# Interface mutations in a minibinder against a metal-binding hydrolase

The target was a metal-binding hydrolase, with the sequence: MLQVKIVPVTAFAQNCSLVWDSETKEAVLIDAGGDAAVLKKEVEALGLKVKALWLTHGHLDHAGAVGELAKEWSIPVVGPHKEDQFWLDMIQEVSARYGFPIPQPVKVDQWLEGGEVLKLSEDEFEVRFAPGHTPGHVMFYNKNHGLLWTGDVLFKGSIGRTDFPRGNHDQLIESIQRECFSLPDETQFISGHGPMSTIGYEKQFNPFVAGKAG

The starting minibinder had the sequence: SRLRRSRLIFFLPNGRTIIVHVVEDLDTGDVLLHFRDTRTGEERYATGTTRVKDILRAAERFFP

Computed backbone of the complex, before any changes:
Amino acid sequence: MLQVKIVPVTAFAQNCSLVWDSETKEAVLIDAGGDAAVLKKEVEALGLKVKALWLTHGHLDHAGAVGELAKEWSIPVVGPHKEDQFWLDMIQEVSARYGFPIPQPVKVDQWLEGGEVLKLSEDEFEVRFAPGHTPGHVMFYNKNHGLLWTGDVLFKGSIGRTDFPRGNHDQLIESIQRECFSLPDETQFISGHGPMSTIGYEKQFNPFVAGKAG
Amino acid sequence: SRLRRSRLIFFLPNGRTIIVHVVEDLDTGDVLLHFRDTRTGEERYATGTTRVKDILRAAERFFP
Repeated sequence: MLQVKIVPVTAFAQNCSLVWDSETKEAVLIDAGGDAAVLKKEVEALGLKVKALWLTHGHLDHAGAVGELAKEWSIPVVGPHKEDQFWLDMIQEVSARYGFPIPQPVKVDQWLEGGEVLKLSEDEFEVRFAPGHTPGHVMFYNKNHGLLWTGDVLFKGSIGRTDFPRGNHDQLIESIQRECFSLPDETQFISGHGPMSTIGYEKQFNPFVAGKAG
Repeated sequence: SRLRRSRLIFFLPNGRTIIVHVVEDLDTGDVLLHFRDTRTGEERYATGTTRVKDILRAAERFFP
């Protein structure tokens, strides 16, 4: 059975997901954004066999522990889209600017484009391309469990910022309409920050995008 | 107090999806658990453990 634990990491309270199969203990981490020591303890306590690190986008608070964990566990980094290589190349400079410890560099082993199906044991995750917050933003969708990892595309009651370099507000709106609002209304989502919500709720009530799908 | 917050999502064999909010006080060791069935909105509370196996067992007992 698929199981998920959401662990907020860094001073930005970024929602790192530990995602695993209860039978095989095979796991991925989605957006291992920081606090590598905390994440290692969580993995050990659950007895997880982490197979890969998945990235929605290249911002520091989503990628900040990826370099260290990939090296320590000798596992591949999957995603985001290659248009976010710019952001991944800057994580050490950005970390220094905020006065954080300098992270290990991130080397992506598999860039994602959208439309791929990633596997974890018997579970499948469709990769969805949703640029606007960053140019290389992807999302992960498990259809069988009705669960979407939106990163910083869509939040409960908000959307991602578009005022960072290469952000694009109209593109983000279009991405949400195409890749989020096309999903069943009961689809639950885990965003990069804050609480969960459903696609149906946000289609109706989100002050930035509600009514645009229809 | 220093609080650690996390969330679990259990997909139960009976077809229910249960979200559990976990709040741990790192100074005292106190733990609060809030369970919600995402379809029905039914809620339950428990205390005392952060072990995922024990939390899952409680979810199965609360939401038969």

All structures were predicted, and each effect came from comparing computed interface scores rather than from measurement.

## 1. S6D/F11L

In the binder's first strand, S6 grazed target K5, I6 and P8, while F11 rested against target L2, H145 and L147. The variant scored about level with the parent sequence and was not kept.

D6 contacted target K5, and binder R4 gained a salt bridge to target E42 while approaching the like charge of K5. L11 lost target L147 but retained L2 and H145 and added a backbone hydrogen bond to L2, suggesting that a smaller hydrophobic residue could serve here.

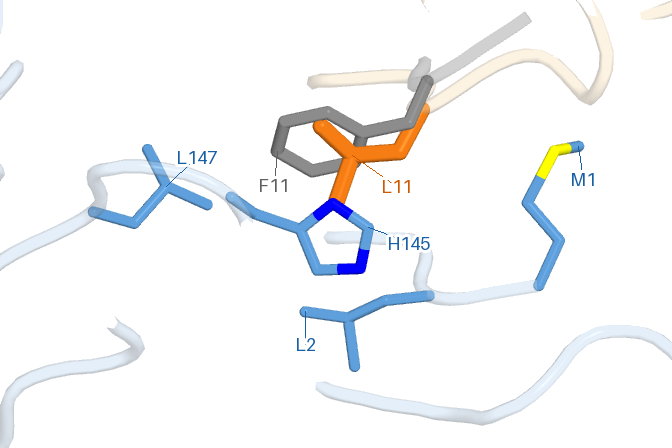
F11L is shown with the old side chain in gray, the new one in orange, and target M1, L2, H145 and L147 in blue. Each close-up shows one of several predicted models, with close polar atoms joined by dashes; some don't hold up in repeat predictions, and the text doesn't count them.

## 2. R7L

Binder R7 lay against target I6, paired with its backbone, and hydrogen-bonded to target N15 and the backbone of G194. By the score, the variant was far superior, and it became the parent sequence.

L7 preserved both interactions with target I6 and exchanged the other hydrogen bonds for contact with target M196. Removing a long, charged side chain from these nonpolar surroundings probably helped.

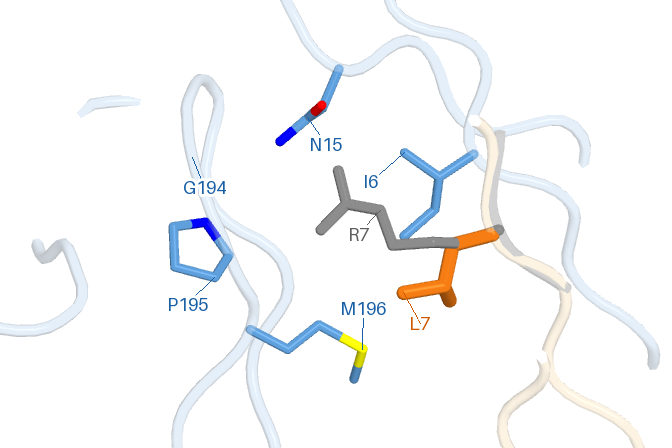
R7L is shown with target I6, N15, G194 and M196.

## 3. F10I/F11N

Binder F10 leaned on target Q3, and F11 on target L2, H145 and L147. This pair proved far inferior by the score and was dropped.

I10 scarcely reached target Q3. N11 contacted target M1 and H145 and formed hydrogen bonds with L2, Q3 and H145, but lost L147. These bonds may have been poor compensation for nonpolar packing, although neither mutation was tested alone.

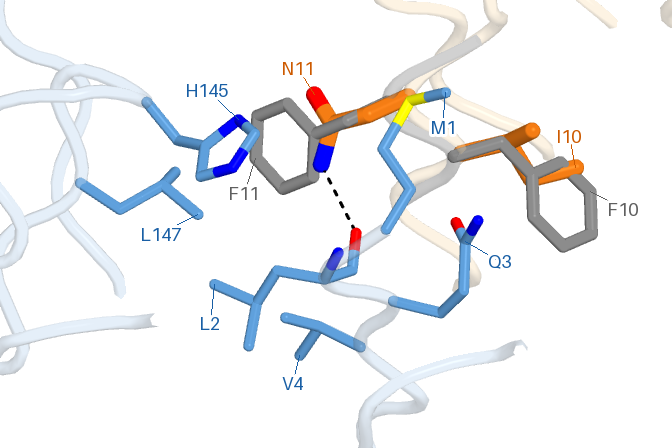
F10I/F11N is shown with target M1, L2, Q3, H145 and L147.

## 4. T38V/K53D

T38, in a binder loop, contacted target Q188, whereas K53, in the binder's helix, had no persistent target partner. The score rated the variant superior, and both mutations were carried forward.

V38 only brushed target Q188, and D53 likewise found no steady partner. The contacts did not explain the gain.

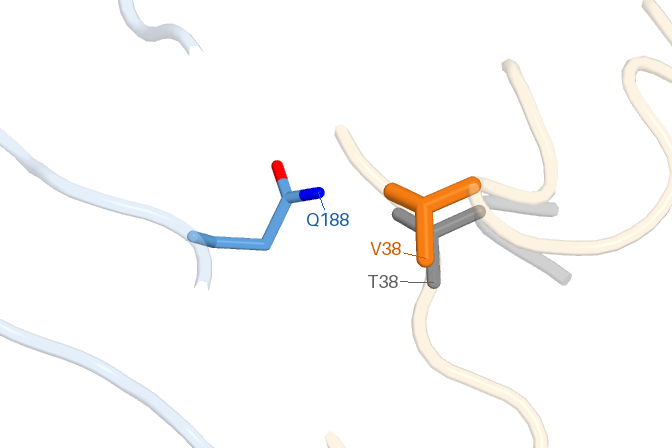
T38V is shown beside target Q188.

## 5. L8E/L12K

On the first strand, binder L8 lay against target K5, and L12 made marginal contact with target M1. The result was far inferior to the parent sequence, which was retained.

E8 formed a salt bridge with target K5, K12 remained at the fringe of target M1, and binder I9 lost contact with target I190. Replacing two leucines with charged residues may have disturbed the strand's packing more than the ion pair could offset.

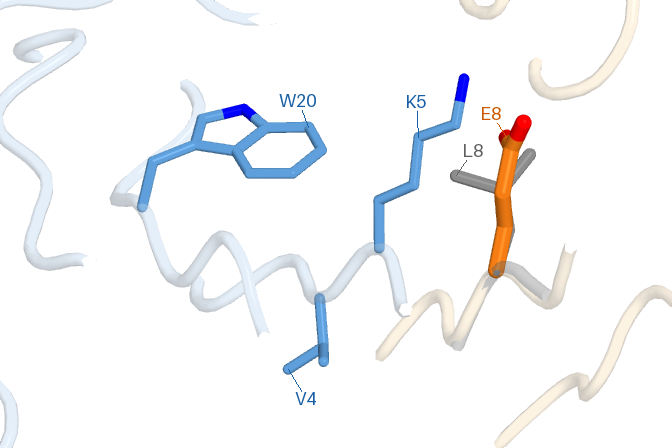
L8E is shown with target V4, K5 and W20.

## 6. S6Y/L7T

Binder S6 skimmed target K5, I6 and P8, while L7 contacted target I6 and M196. Superior by the score, this variant became the parent sequence.

Y6 settled against target K5. T7 gave up target M196 but kept its packing and backbone hydrogen bond with I6. An aromatic ring beside the lysine chain, or threonine's preference for strands, could have contributed.

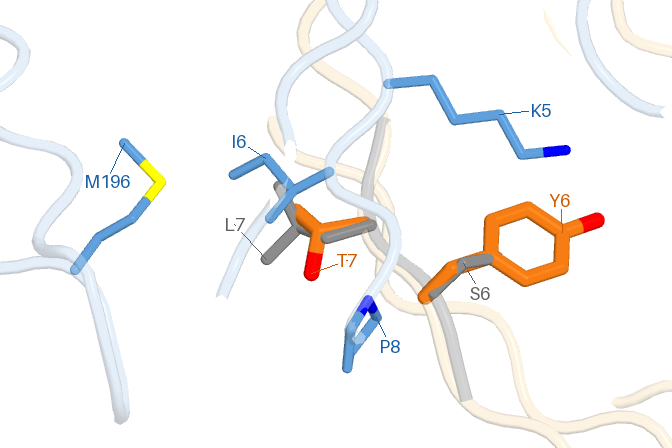
S6Y/L7T is shown with target K5, I6, P8 and M196.

## 7. F11Q/V38Q

Binder F11 engaged target L2, H145 and L147, and V38 by now rested on target Q188. The double mutation scored as far inferior and was discarded.

Q38 maintained the loop contact. Q11 touched target M1, L2 and H145 and hydrogen-bonded to L2, Q3 and H145, yet neither it nor binder I9 still contacted target L147. The resemblance to variant 3 suggested that a polar amide suited position 11 poorly.

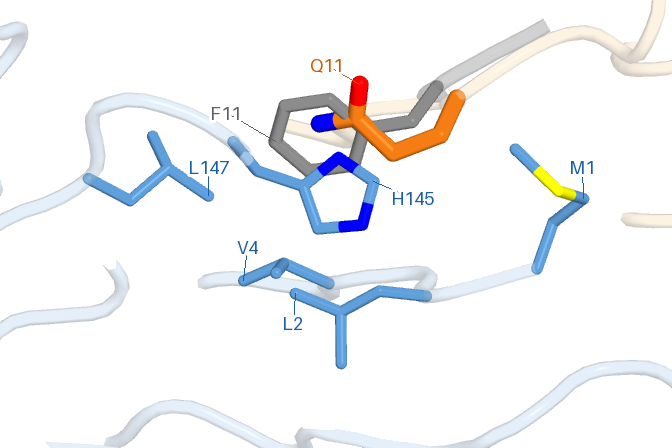
F11Q is shown with target M1, L2, H145 and L147.

## 8. I9T/L12Y

Binder I9 paired with the backbone of target V4 and nestled among V4, L147, I190 and M196, while binder L12 hardly met target M1. The score placed the variant as far inferior, so the parent sequence stood.

The binder could not be positioned reliably, leaving no new contacts to interpret. A smaller, polar residue in that hydrophobic cluster was a plausible cause, but an effect of L12Y could not be excluded.

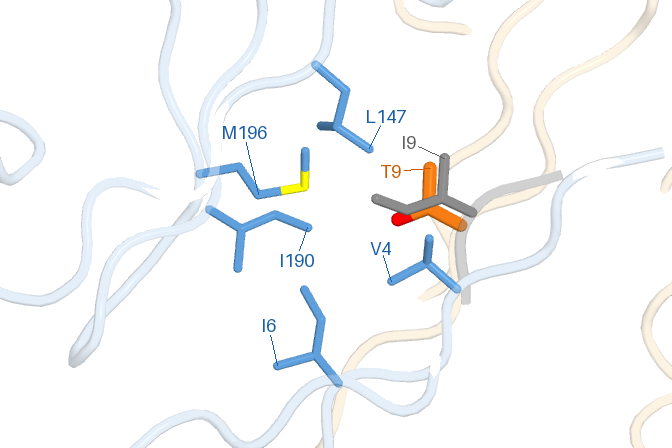
I9T is shown with target V4, L147, I190 and M196.

## 9. Y6Q/L8W

Binder Y6 and L8 both contacted target K5. Their joint replacement was inferior by the score and was not adopted.

Both new residues retained that contact. Q6 added hydrogen bonds to target K5 and E42, and W8 reached target W20 and L46. These additional contacts offered no clear explanation for the decline.

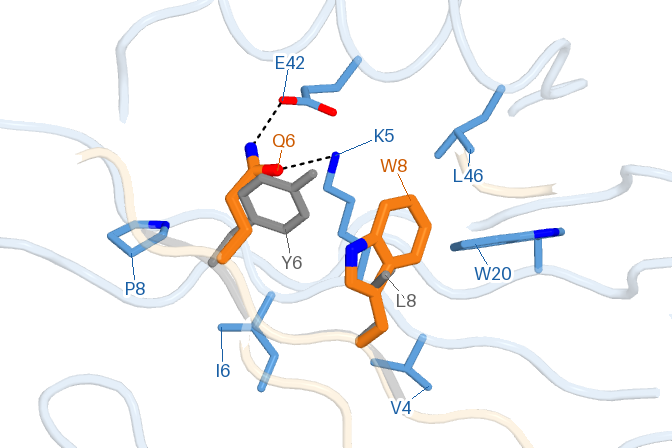
Y6Q/L8W is shown with target K5, W20, E42 and L46.

## 10. R4E/L12F

Early in the first strand, binder R4 formed a salt bridge with target E42, close to the positive charge of K5. Binder L12 grazed target M1. The variant was far inferior to the parent sequence and was set aside.

E4 put a negative charge near target E42, F12 remained peripheral, and binder I9 lost target L147. Turning attraction into repulsion was a likely cost, though it was not separated from the effect of L12F.

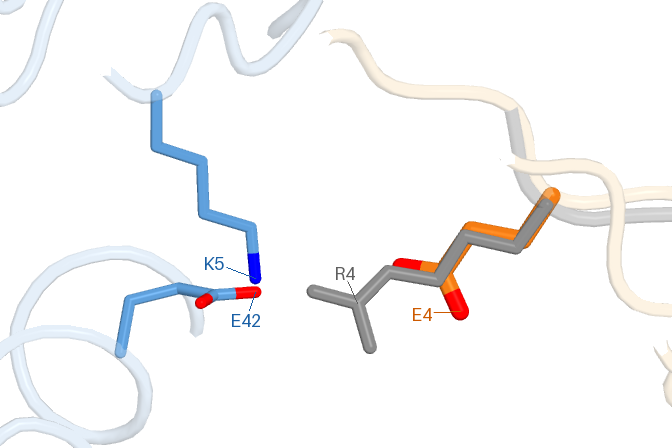
R4E is shown with target K5 and E42.

## 11. V38H

In the binder loop, V38 sat against target Q188. Histidine left the score essentially unchanged, and valine was kept.

H38 preserved the contact and added a hydrogen bond to target Q188. Such a bond may have offered little over those the same groups could make with water.

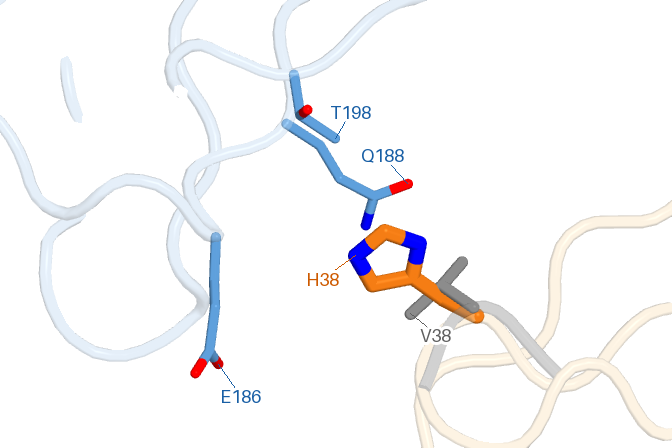
V38H is shown with target E186, Q188 and T198.

## 12. R5Y/Y6S

First-strand residue R5 of the binder lightly touched target P8, and Y6 lay against target K5. Neither superior nor inferior by the score, the variant was not carried forward.

Y5 stayed marginal to target P8, and S6 only skimmed target K5 and I6. This tolerance of serine hinted that L7T mattered in variant 6, although R5Y could have masked a loss.

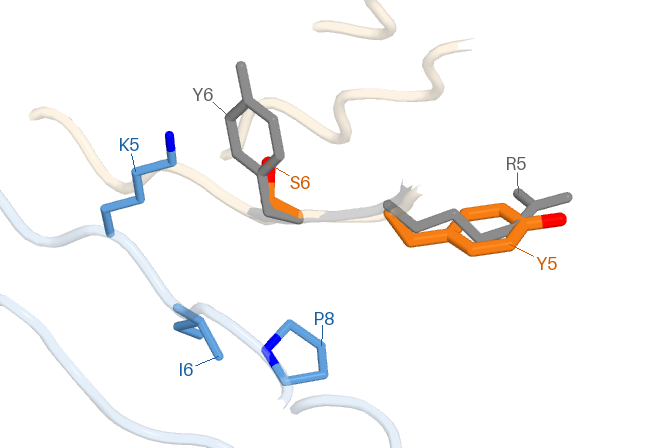
R5Y/Y6S is shown with target K5, I6 and P8.

## 13. Y6T/V52T

Binder Y6 contacted target K5, and V52, in the binder's helix, contacted target L46. The score was comparable to that of the parent sequence, which remained in place.

T6 still met target K5, while T52 touched both target W20 and L46. Both sites appeared to accommodate a small polar residue.

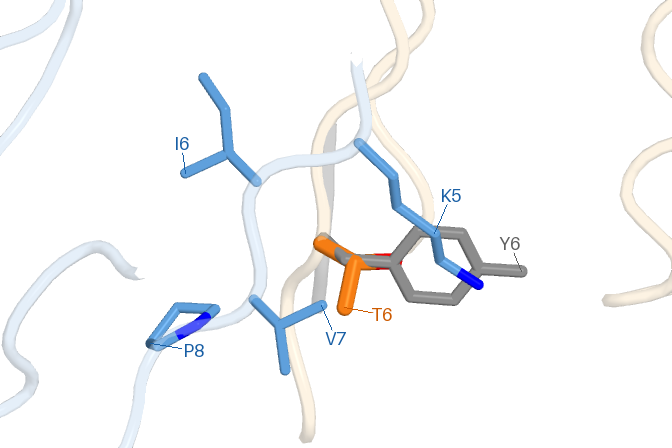
Y6T is shown with target K5, I6, V7 and P8.

## 14. T7Y/I9L

Binder T7 lay against target I6, and I9 occupied the cluster of target V4, L147, I190 and M196. This combination emerged as far inferior and was rejected.

Both backbone hydrogen bonds survived, and Y7 still touched target I6, but L9 lost target L147 and I190. Binder I19, on the second strand, lost target M196, while F11 gained target M1. Leucine's different branching may have fitted the cluster poorly, or the bulk of Y7 may have shifted the binder.

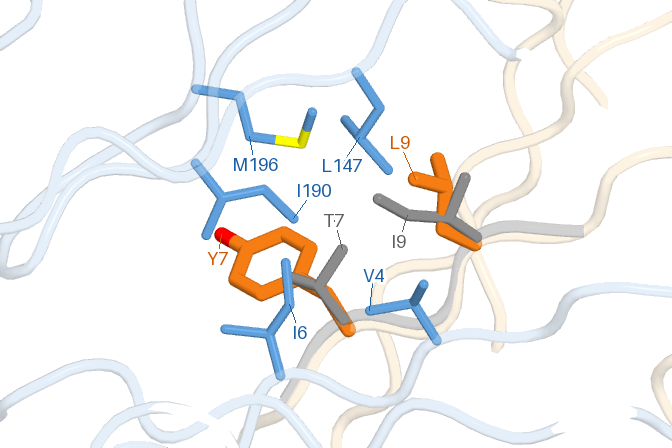
T7Y/I9L is shown with target V4, I6, L147, I190 and M196.

## 15. F11L/V52N

Binder F11 contacted target L2, H145 and L147, and V52 met target L46. The variant roughly matched the parent sequence by the score and did not replace it.

L11 kept target L2 and H145, and N52 kept target L46. Neither L11 nor binder I9 retained target L147, so losing that contact alone probably did not explain the earlier declines. As in variant 1, leucine seemed adequate at position 11.

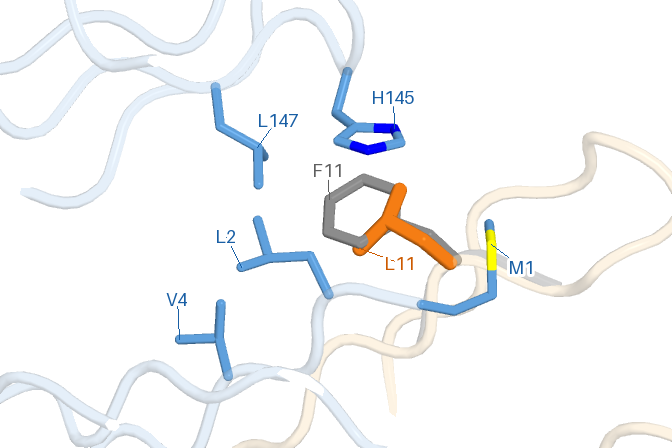
F11L is shown with target L2, V4, H145 and L147.

## Final design and target preferences

The best design was variant 6, which carried S6Y/R7T/T38V/K53D relative to the start. It was far superior to the start by the score, and its interface was predicted with confidence.

Its sequence was: SRLRRYTLIFFLPNGRTIIVHVVEDLDTGDVLLHFRDVRTGEERYATGTTRVDDILRAAERFFP

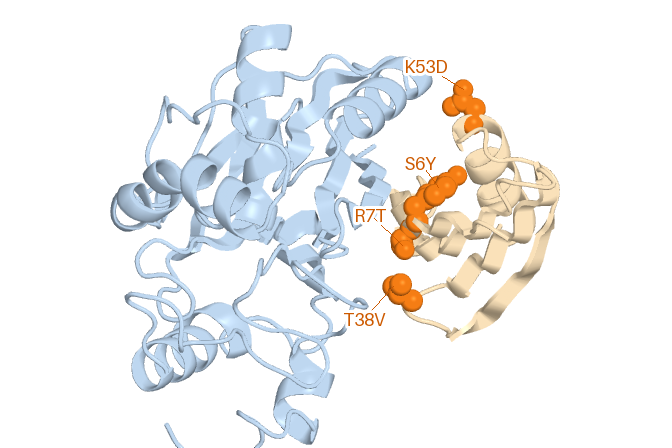
The final complex is shown with the target in pale blue, the binder in pale orange, and side chains differing from the start as orange spheres.

The predictions favored a binder strand paired with the backbone of target V4 and I6, with binder positions 7, 9 and 11 carrying the interface. Position 7 suited a compact, uncharged residue such as threonine or leucine. Position 9 did best as isoleucine, reaching target V4, L147, I190 and M196, and position 11 as phenylalanine or leucine, against target L2 and H145. Binder R4 opposite target E42 and L8 against target K5 appeared worth preserving, whereas binder positions 6, 38 and 52 were more permissive.

For predicted binding, the choices to avoid were arginine at 7 and, on the evidence of paired mutations only, threonine or leucine at 9, amides at 11, and glutamate at 4 or 8. Added hydrogen bonds or salt bridges did not appear to make up for lost hydrophobic packing along the strand.